# Mutational analysis of a minibinder against a bacterial peroxiredoxin

The binding site on this peroxiredoxin from Actinomycetota posed a mixed chemical problem. Built largely from loops, it presented aromatic side chains among acidic residues and backbone groups, so a binder had to cover nonpolar surface without leaving buried polar atoms unpaired. All structures and binding effects below were computed, and none should be taken as an experimental result.

Target sequence: MPEIGDIAPDFTLKETFDTSVTLSDYRGKQNVLLFFHPFSYTEICEGEICELRDDARYERDDLVILNVACDAWPIRQAYKEQLGANGVFLADFWPHGVASKAYGVFDEEWGTCMRGTFLIDMEGVIREKTVNMFIGDRRDQSNYLDSLS

Starting binder sequence: LSKFFKIGDGPKGKEKRKVYEAFFEAYRILHKMLKKTDDEKIIEAIEDMHVDNVELFRKRMKKLQ

Here is the predicted structure of the unmutated complex.
């Protein structure tokens, strides 16, 4: 699991059939809130994501939210649409959990990621980290952006 | 498995638990299948099965609302 001050592990994940997102493409352009959650369409995940959607702190041009789960890309896009959620929804599906494993949040028993949140600055450095390795524990979302001015 | 149950204590709680259990068991099986292959066609088939599993979960949960 990377620590605060580390260079964020890079990845490329599908957004849609024809589009992918590479984390390092945001360097020099935007801060990244990297948001891992276990399963699309589950109650705790929905509550967390809707809280991000409804919080004006995330309405800034220098920030992108990358919402990552191990579901297939069609599920990720349908879920985003249903919630009217902000940010970019990505599928950590193949290689299964490759990004989740790089961030130390993948659960091998269940084949999904835990509740991990990483703030990555424009230099690709991890500035904030909130990780609940317990699928049933909703994250405290009050401090994600504390290191941003 | 009780750790997946942030389901409410409202009506139909037992039925909701059964729907969650079926979803998680199917998801776990699909994960095991993904570990056994590098074949692109098999991976696409597993992706489609995962989509079907999630859609079935959604339909079942909507009926319990």
């Amino acid at each position: 699991m990377p620590e605060i001050g580390d260079i964020a592990p890079d990845f490329t994940l599908k957004e849609t059939f024809d589009t992918s997102v590479t984390l390092s493409d945001y360097r020099g352009k935007q801060n990244v809130l990297l948001f891992f959650h276990p399963f699309s369409y589950t109650e705790i995940c929905e509550g967390e994501i809707c809280e991000l959607r409804d919080d004006a702190r995330y309405e800034r041009d220098d920030l992108v939210i990358l919402n990552v789960a191990c579901d297939a890309w069609p599920i990720r896009q349908a879920y985003k649409e249903q919630l009217g959620a902000n940010g970019v929804f990505l599928a950590d599906f193949w290689p299964h959990g490759v990004a989740s494993k790089a961030y130390g949040v993948f659960d091998e028993e269940w084949g999904t990621c835990m509740r991990g949140t990483f703030l990555i600055d424009m230099e690709g450095v991890i500035r904030e980290k909130t990780v609940n390795m317990f699928i049933g524990d909703r994250r405290d979302q009050s401090n994600y952006l504390d290191s941003l001015s | 498995l009780s750790k997946f149950f942030k389901i409410g204590d409202g009506p139909k709680g037992k039925e909701k638990r059964k729907v969650y259990e079926a979803f998680f068991e199917a998801y776990r099986i699909l994960h095991k299948m993904l570990k056994k292959t590098d074949d692109e066609k098999i991976i696409e088939a597993i992706e489609d099965m995962h989509v079907d599993n999630v859609e079935l979960f959604r339909k079942r949960m909507k009926k319990l609302q």

The 65-residue binder met the site with an N-terminal loop and two helices. Each trial mutated the best design so far, termed the reference, and was compared with it.

## 1. Tyr27His

Tyr27His, in the binder's first helix, was predicted to strengthen binding. Both rings lay against target Phe39, but tyrosine hydrogen-bonded to the backbone of target Cys70, whereas histidine bonded to that of Gly111. Binder Phe4 and Glu25 also gained contacts with target Thr112 and Trp110, respectively, and binder His31 formed a hydrogen bond to target His96. The smaller ring may have let this region settle more closely. This variant became the reference.

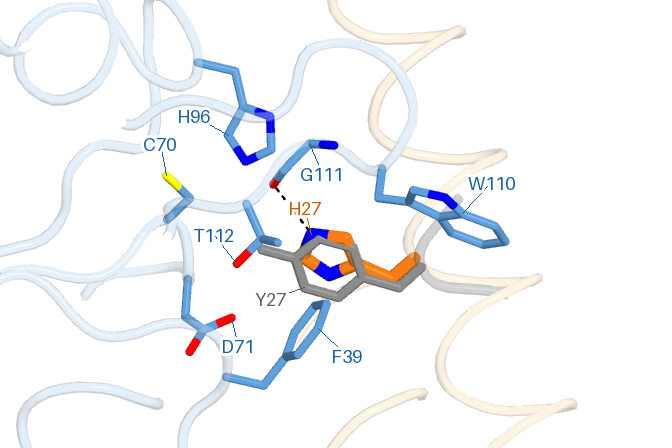
Tyr27His near target Phe39, Cys70 and Gly111, with the old side chain in gray, the new one in orange and target residues in blue. These views use one predicted model apiece and draw its polar contacts as dashes; the text follows the consensus of the predictions, so the two can differ.

## 2. Phe57Tyr

Phe57Tyr, in the second helix, was predicted to be harmless but no improvement. Phenylalanine had rested on target Tyr41 and Thr42. Tyrosine kept the Tyr41 contact and hydrogen-bonded to its backbone, but lost Thr42, and binder Glu25 left target Trp110. These changes may have offset one another, and Phe57 was retained.

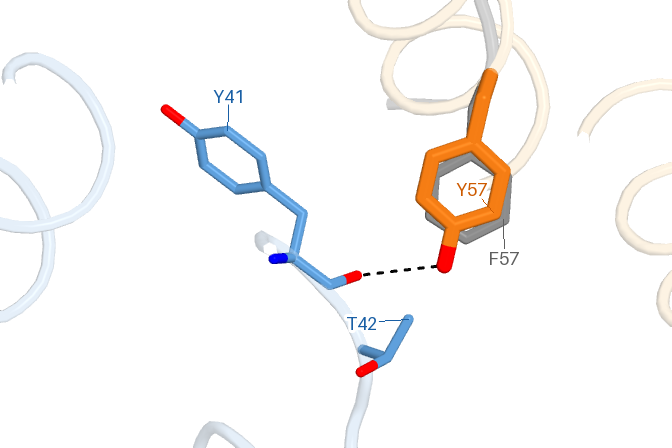
Phe57Tyr beside target Tyr41 and Thr42.

## 3. Phe4Leu

Predicted binding was essentially unchanged by Phe4Leu, in the binder's loop. Phenylalanine had touched target Phe39, Trp110, Thr112 and Ile135, with a backbone hydrogen bond to Gly136, whereas leucine kept only Ile135. Binder Lys3 lost its salt bridge to target Asp107, while binder Lys16 gained one to target Glu43. The contacts did not clearly explain this tolerance, and the reference stood.

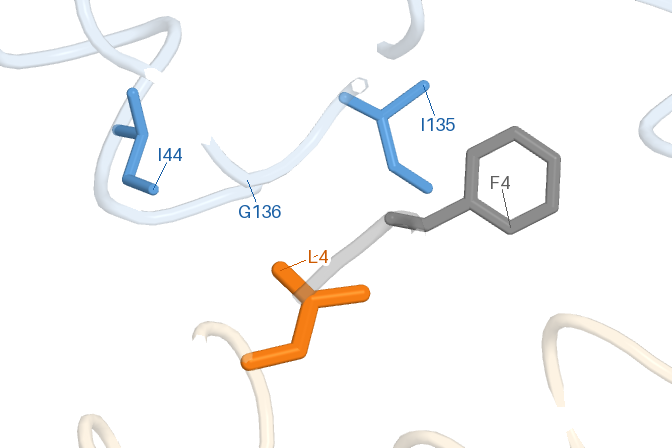
Phe4Leu near target Ile135 and Gly136, with the old binder superimposed on the new pose.

## 4. Phe5Tyr and His50Asn

Together, Phe5Tyr in the loop and His50Asn in the second helix were predicted to be very harmful. Binder Phe5 had only grazed target Thr42, while His50 had lain against target Ala72 and Phe93. The variant could not be placed reliably on the target, so its contacts were unknown. Losing the ring beside Phe93 may have mattered, but neither mutation could be blamed individually. Both were discarded.

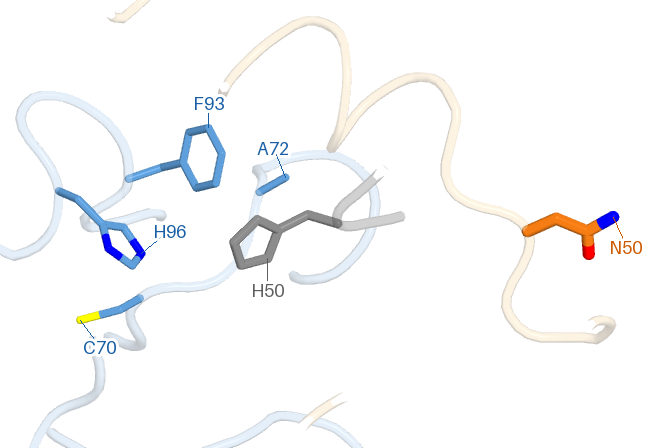
His50Asn near target Ala72 and Phe93, with the variant superimposed on the earlier design's pose.

## 5. Phe5Leu

Phe5Leu was predicted to be neutral. Leucine exchanged the glancing contact with target Thr42 for nonpolar packing on Ile135, while binder Lys3, Phe4 and Glu25 lost contacts with target Asp107, Thr112 and Trp110, respectively. This loop position apparently did not require an aromatic ring, but the mutation was not adopted.

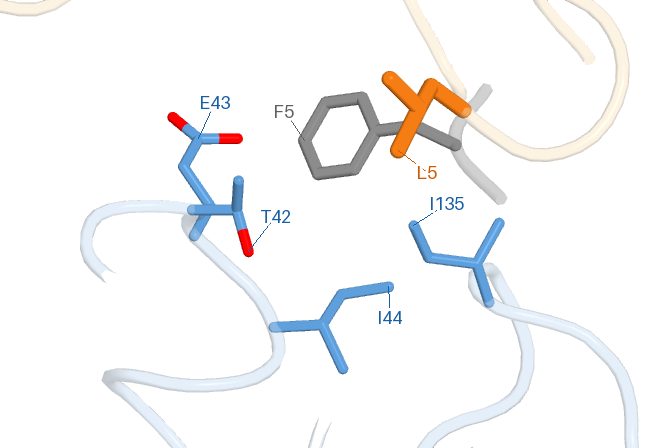
Phe5Leu near target Thr42 and Ile135.

## 6. His27Trp and Arg58Tyr

The combination of His27Trp and Arg58Tyr was predicted to weaken binding. Tryptophan kept histidine's contacts with target Phe39 and Gly111, reached Phe93 and His96, and hydrogen-bonded to the Trp110 backbone. In the second helix, tyrosine preserved arginine's packing on target Tyr41 and hydrogen bond to Gln82.

However, binder His50 lost target Phe93, and binder Glu25 lost target Trp110. The bulky indole may have crowded its neighbors, consistent with the earlier preference for histidine over tyrosine. Alternatively, removing a positive charge may have been costly against this acidic target. Neither mutation was kept.

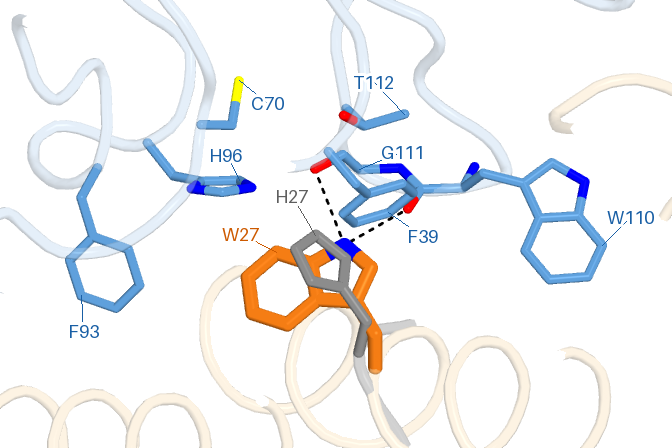
His27Trp among target Phe39, Phe93, His96, Trp110 and Gly111.

## 7. Ile43Phe and Glu47Leu

Ile43Phe with Glu47Leu, both in the second helix, was predicted to be harmful. Phenylalanine added target Phe93 to isoleucine's contact with Trp94, and leucine lay on target Ala72 and Phe93 as glutamate had. Farther away, binder Tyr20 gained a hydrogen bond to the backbone of target Glu43, but Lys3, Phe4 and Glu25 each lost contacts. The extra bulk may have shifted the binder, although the mutations were not tested separately. The pair was dropped.

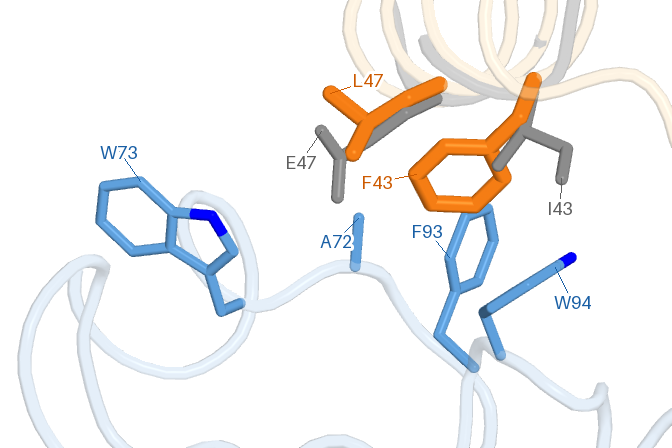
Ile43Phe and Glu47Leu beside target Ala72, Phe93 and Trp94.

## 8. Lys3Gln

Lys3Gln was predicted to neither strengthen nor weaken binding. This loop lysine had formed a salt bridge with target Asp107 and backbone hydrogen bonds with Ile135 and Gly136. Uncharged glutamine only brushed these and nearby residues. The salt bridge therefore seemed to contribute little, as is common where water competes for charged groups. Lys3 remained in place.

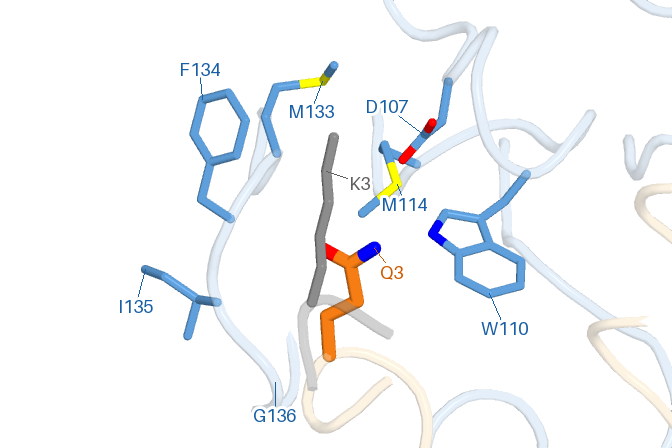
Lys3Gln near target Asp107, Ile135 and Gly136.

## 9. His31Tyr and His50Gln

His31Tyr and His50Gln, one in each helix, were jointly predicted to be helpful. Like histidine, Tyr31 packed against target His96, Phe106 and Gly111 and hydrogen-bonded to the Glu108 backbone. It gave up the hydrogen bond to His96, but extended its packing to Glu108 and Trp110 and bonded to the Glu108 side chain. Binder Lys35 lost its salt bridge to that glutamate.

Gln50 kept histidine's contact with target Phe93, reached Asp71 and Ile75, and replaced packing on Ala72 with a hydrogen bond to its backbone. Glutamine's extra length may have allowed a fit unavailable to the asparagine of trial 4, though both were tested only in pairs. The gain could not be assigned to either mutation, and both entered the reference.

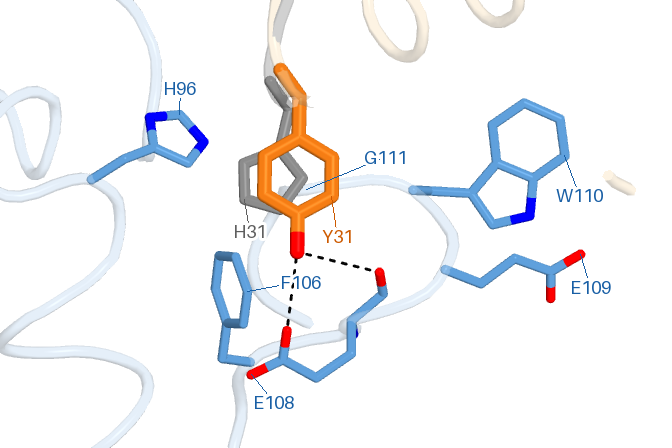
His31Tyr among target His96, Phe106, Glu108, Trp110 and Gly111.

## 10. Leu34Met and Val54Ala

Leu34Met with Val54Ala was predicted to be harmless, without benefit. In the first helix, methionine covered target Phe93, Trp94 and His96 as leucine had. In the second, alanine preserved valine's contacts with target Tyr41 and Ile75. Both sites stayed nonpolar, which probably explained the tolerance. The reference was unchanged.

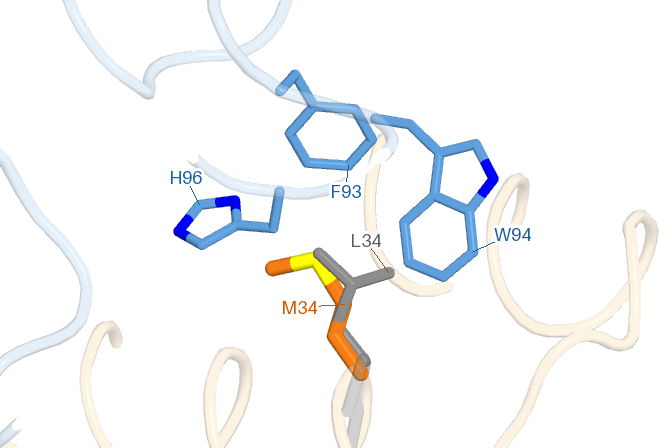
Leu34Met against target Phe93, Trp94 and His96.

## 11. Lys63Ala

No appreciable effect on binding was predicted for Lys63Ala, near the end of the second helix. Neither side chain made lasting contact with the target. Binder His27 gained a hydrogen bond to the backbone of target Trp110 without evident benefit, and Lys63 was retained.

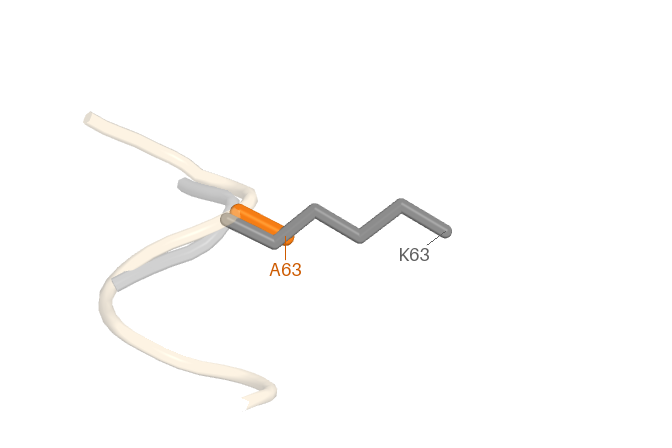
Lys63Ala, with no target residue close enough to be drawn.

## 12. Lys6Arg

The loop mutation Lys6Arg was predicted to be neutral. Both side chains formed a salt bridge with target Asp137, so either positive group appeared to serve. Lysine was kept.

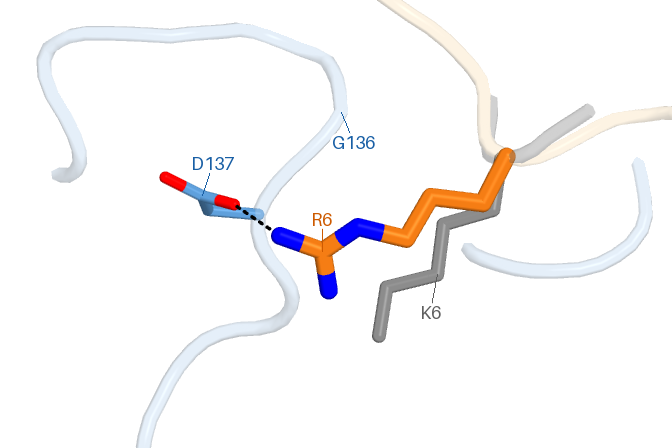
Lys6Arg beside target Gly136 and Asp137.

## 13. Phe23Tyr

Binding was predicted to be strengthened by Phe23Tyr, in the first helix. The ring stayed against target Phe39, and the added hydroxyl hydrogen-bonded to the backbone of target Ser40. Binder Lys3 and Phe24 also gained contacts with target Phe134 and Thr42, respectively. Unlike Phe57Tyr, this mutation added a polar bond without sacrificing packing, which may explain the difference. It was carried into the reference.

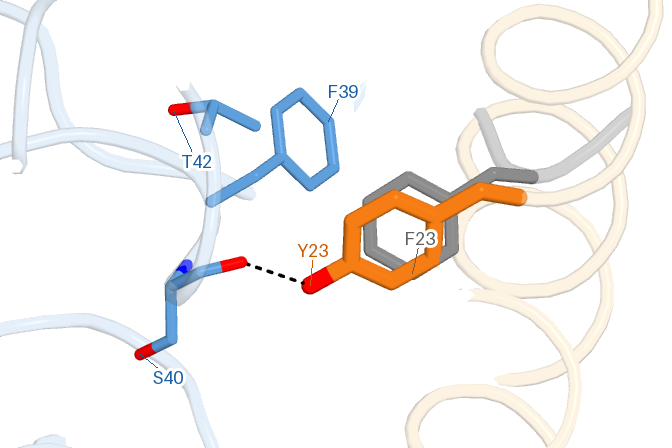
Phe23Tyr beside target Phe39, Ser40 and Thr42.

## 14. Arg60Leu

Arg60Leu, in the second helix, was predicted to leave binding about the same. Neither residue engaged the target consistently, so leucine had no surface to cover. Binder Lys3 lost its contact with target Phe134 at no evident cost, and the mutation was not adopted.

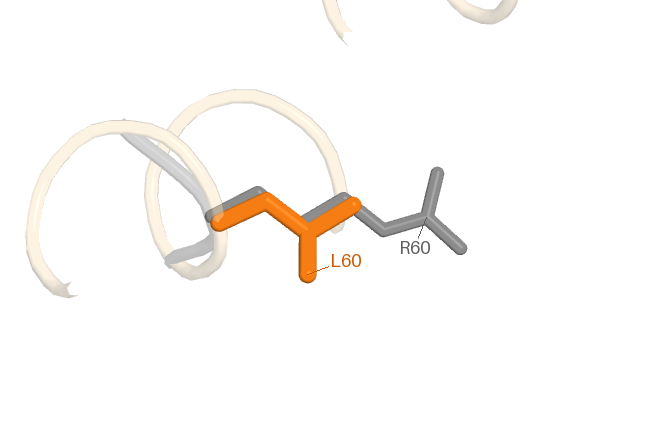
Arg60Leu, with no target residue within drawing range.

## 15. Lys3Arg and Asp52Leu

Lys3Arg with Asp52Leu was predicted to be neither helpful nor harmful. Arginine kept lysine's packing on target Phe134 but lost the salt bridge to Asp107 and the backbone hydrogen bond to Gly136. Binder position 52, in the second helix, stayed clear of the target with either residue. The salt bridge again seemed dispensable, and the reference stood.

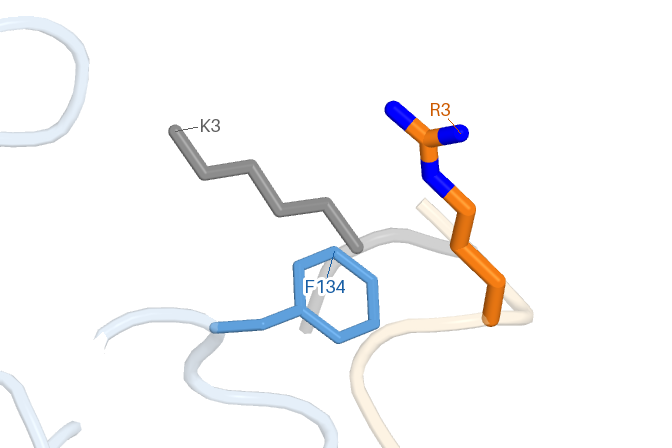
Lys3Arg near target Phe134, with the old binder superimposed on the new pose.

## 16. Asp52Leu

Asp52Leu alone was predicted to be neutral. Neither aspartate nor leucine made persistent contact with the target. This suggested that Lys3Arg had also been neutral in the preceding pair, rather than masked by its partner. Asp52 was retained.

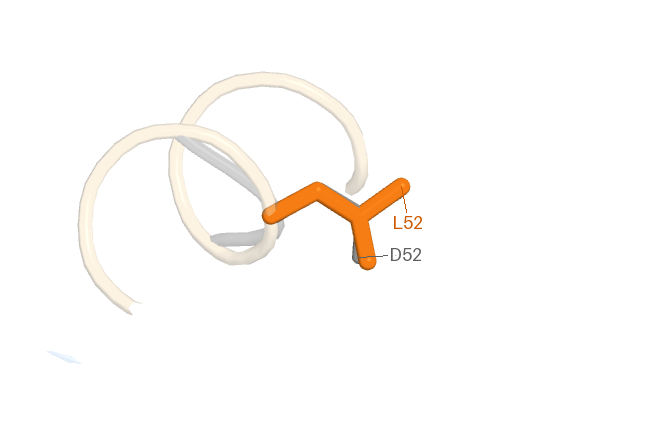
Asp52Leu, with no target residue near enough to be shown.

## Final design and requirements of the site

The best design came from trial 13 and carried Phe23Tyr, Tyr27His, His31Tyr and His50Gln. Its interface was modelled with confidence, and it was predicted to bind far better than the starting binder.

Final binder sequence: LSKFFKIGDGPKGKEKRKVYEAYFEAHRILYKMLKKTDDEKIIEAIEDMQVDNVELFRKRMKKLQ

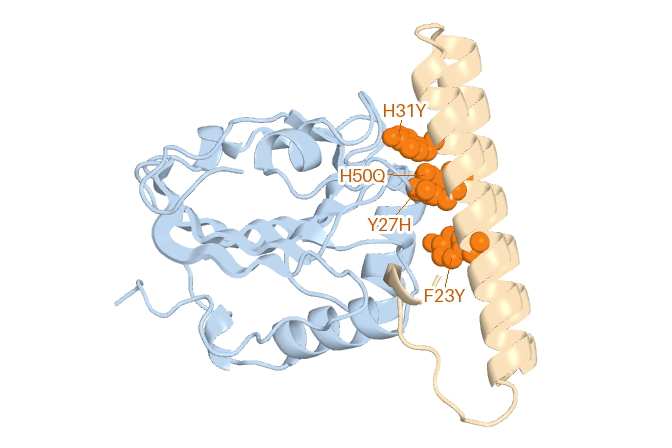
The final complex, with the target in pale blue, the binder in pale orange and side chains that differ from the start as orange spheres.

The predictions favored side chains that both packed on the target's aromatic rings and hydrogen-bonded to its loop backbone. Beside target Phe39, this meant tyrosine at binder position 23, bonding to Ser40, and compact histidine at 27, bonding to Gly111. Binder Tyr31 and Gln50, favored as a pair, did the same around target Phe106 and Glu108 and around Phe93 and Ala72, respectively.

Nonpolar packing supported these positions. Binder Phe24 covered target Phe39 and Trp110, Leu34 and Ile43 met target Trp94, and Val51, Val54 and Phe57 lined target Pro74, Ile75 and Tyr41. Conservative changes were tolerated at binder positions 34, 54 and 57, while the loop accepted several substitutions and mutations away from the interface offered no gain.

The predictions argued against adding bulk around target Phe93, as in the His27Trp/Arg58Tyr and Ile43Phe/Glu47Leu pairs, and most strongly against Phe5Tyr with His50Asn, although no single mutation was isolated as the cause. Overall, they favored a hydrogen bond that preserved existing packing over a simple increase in side-chain size.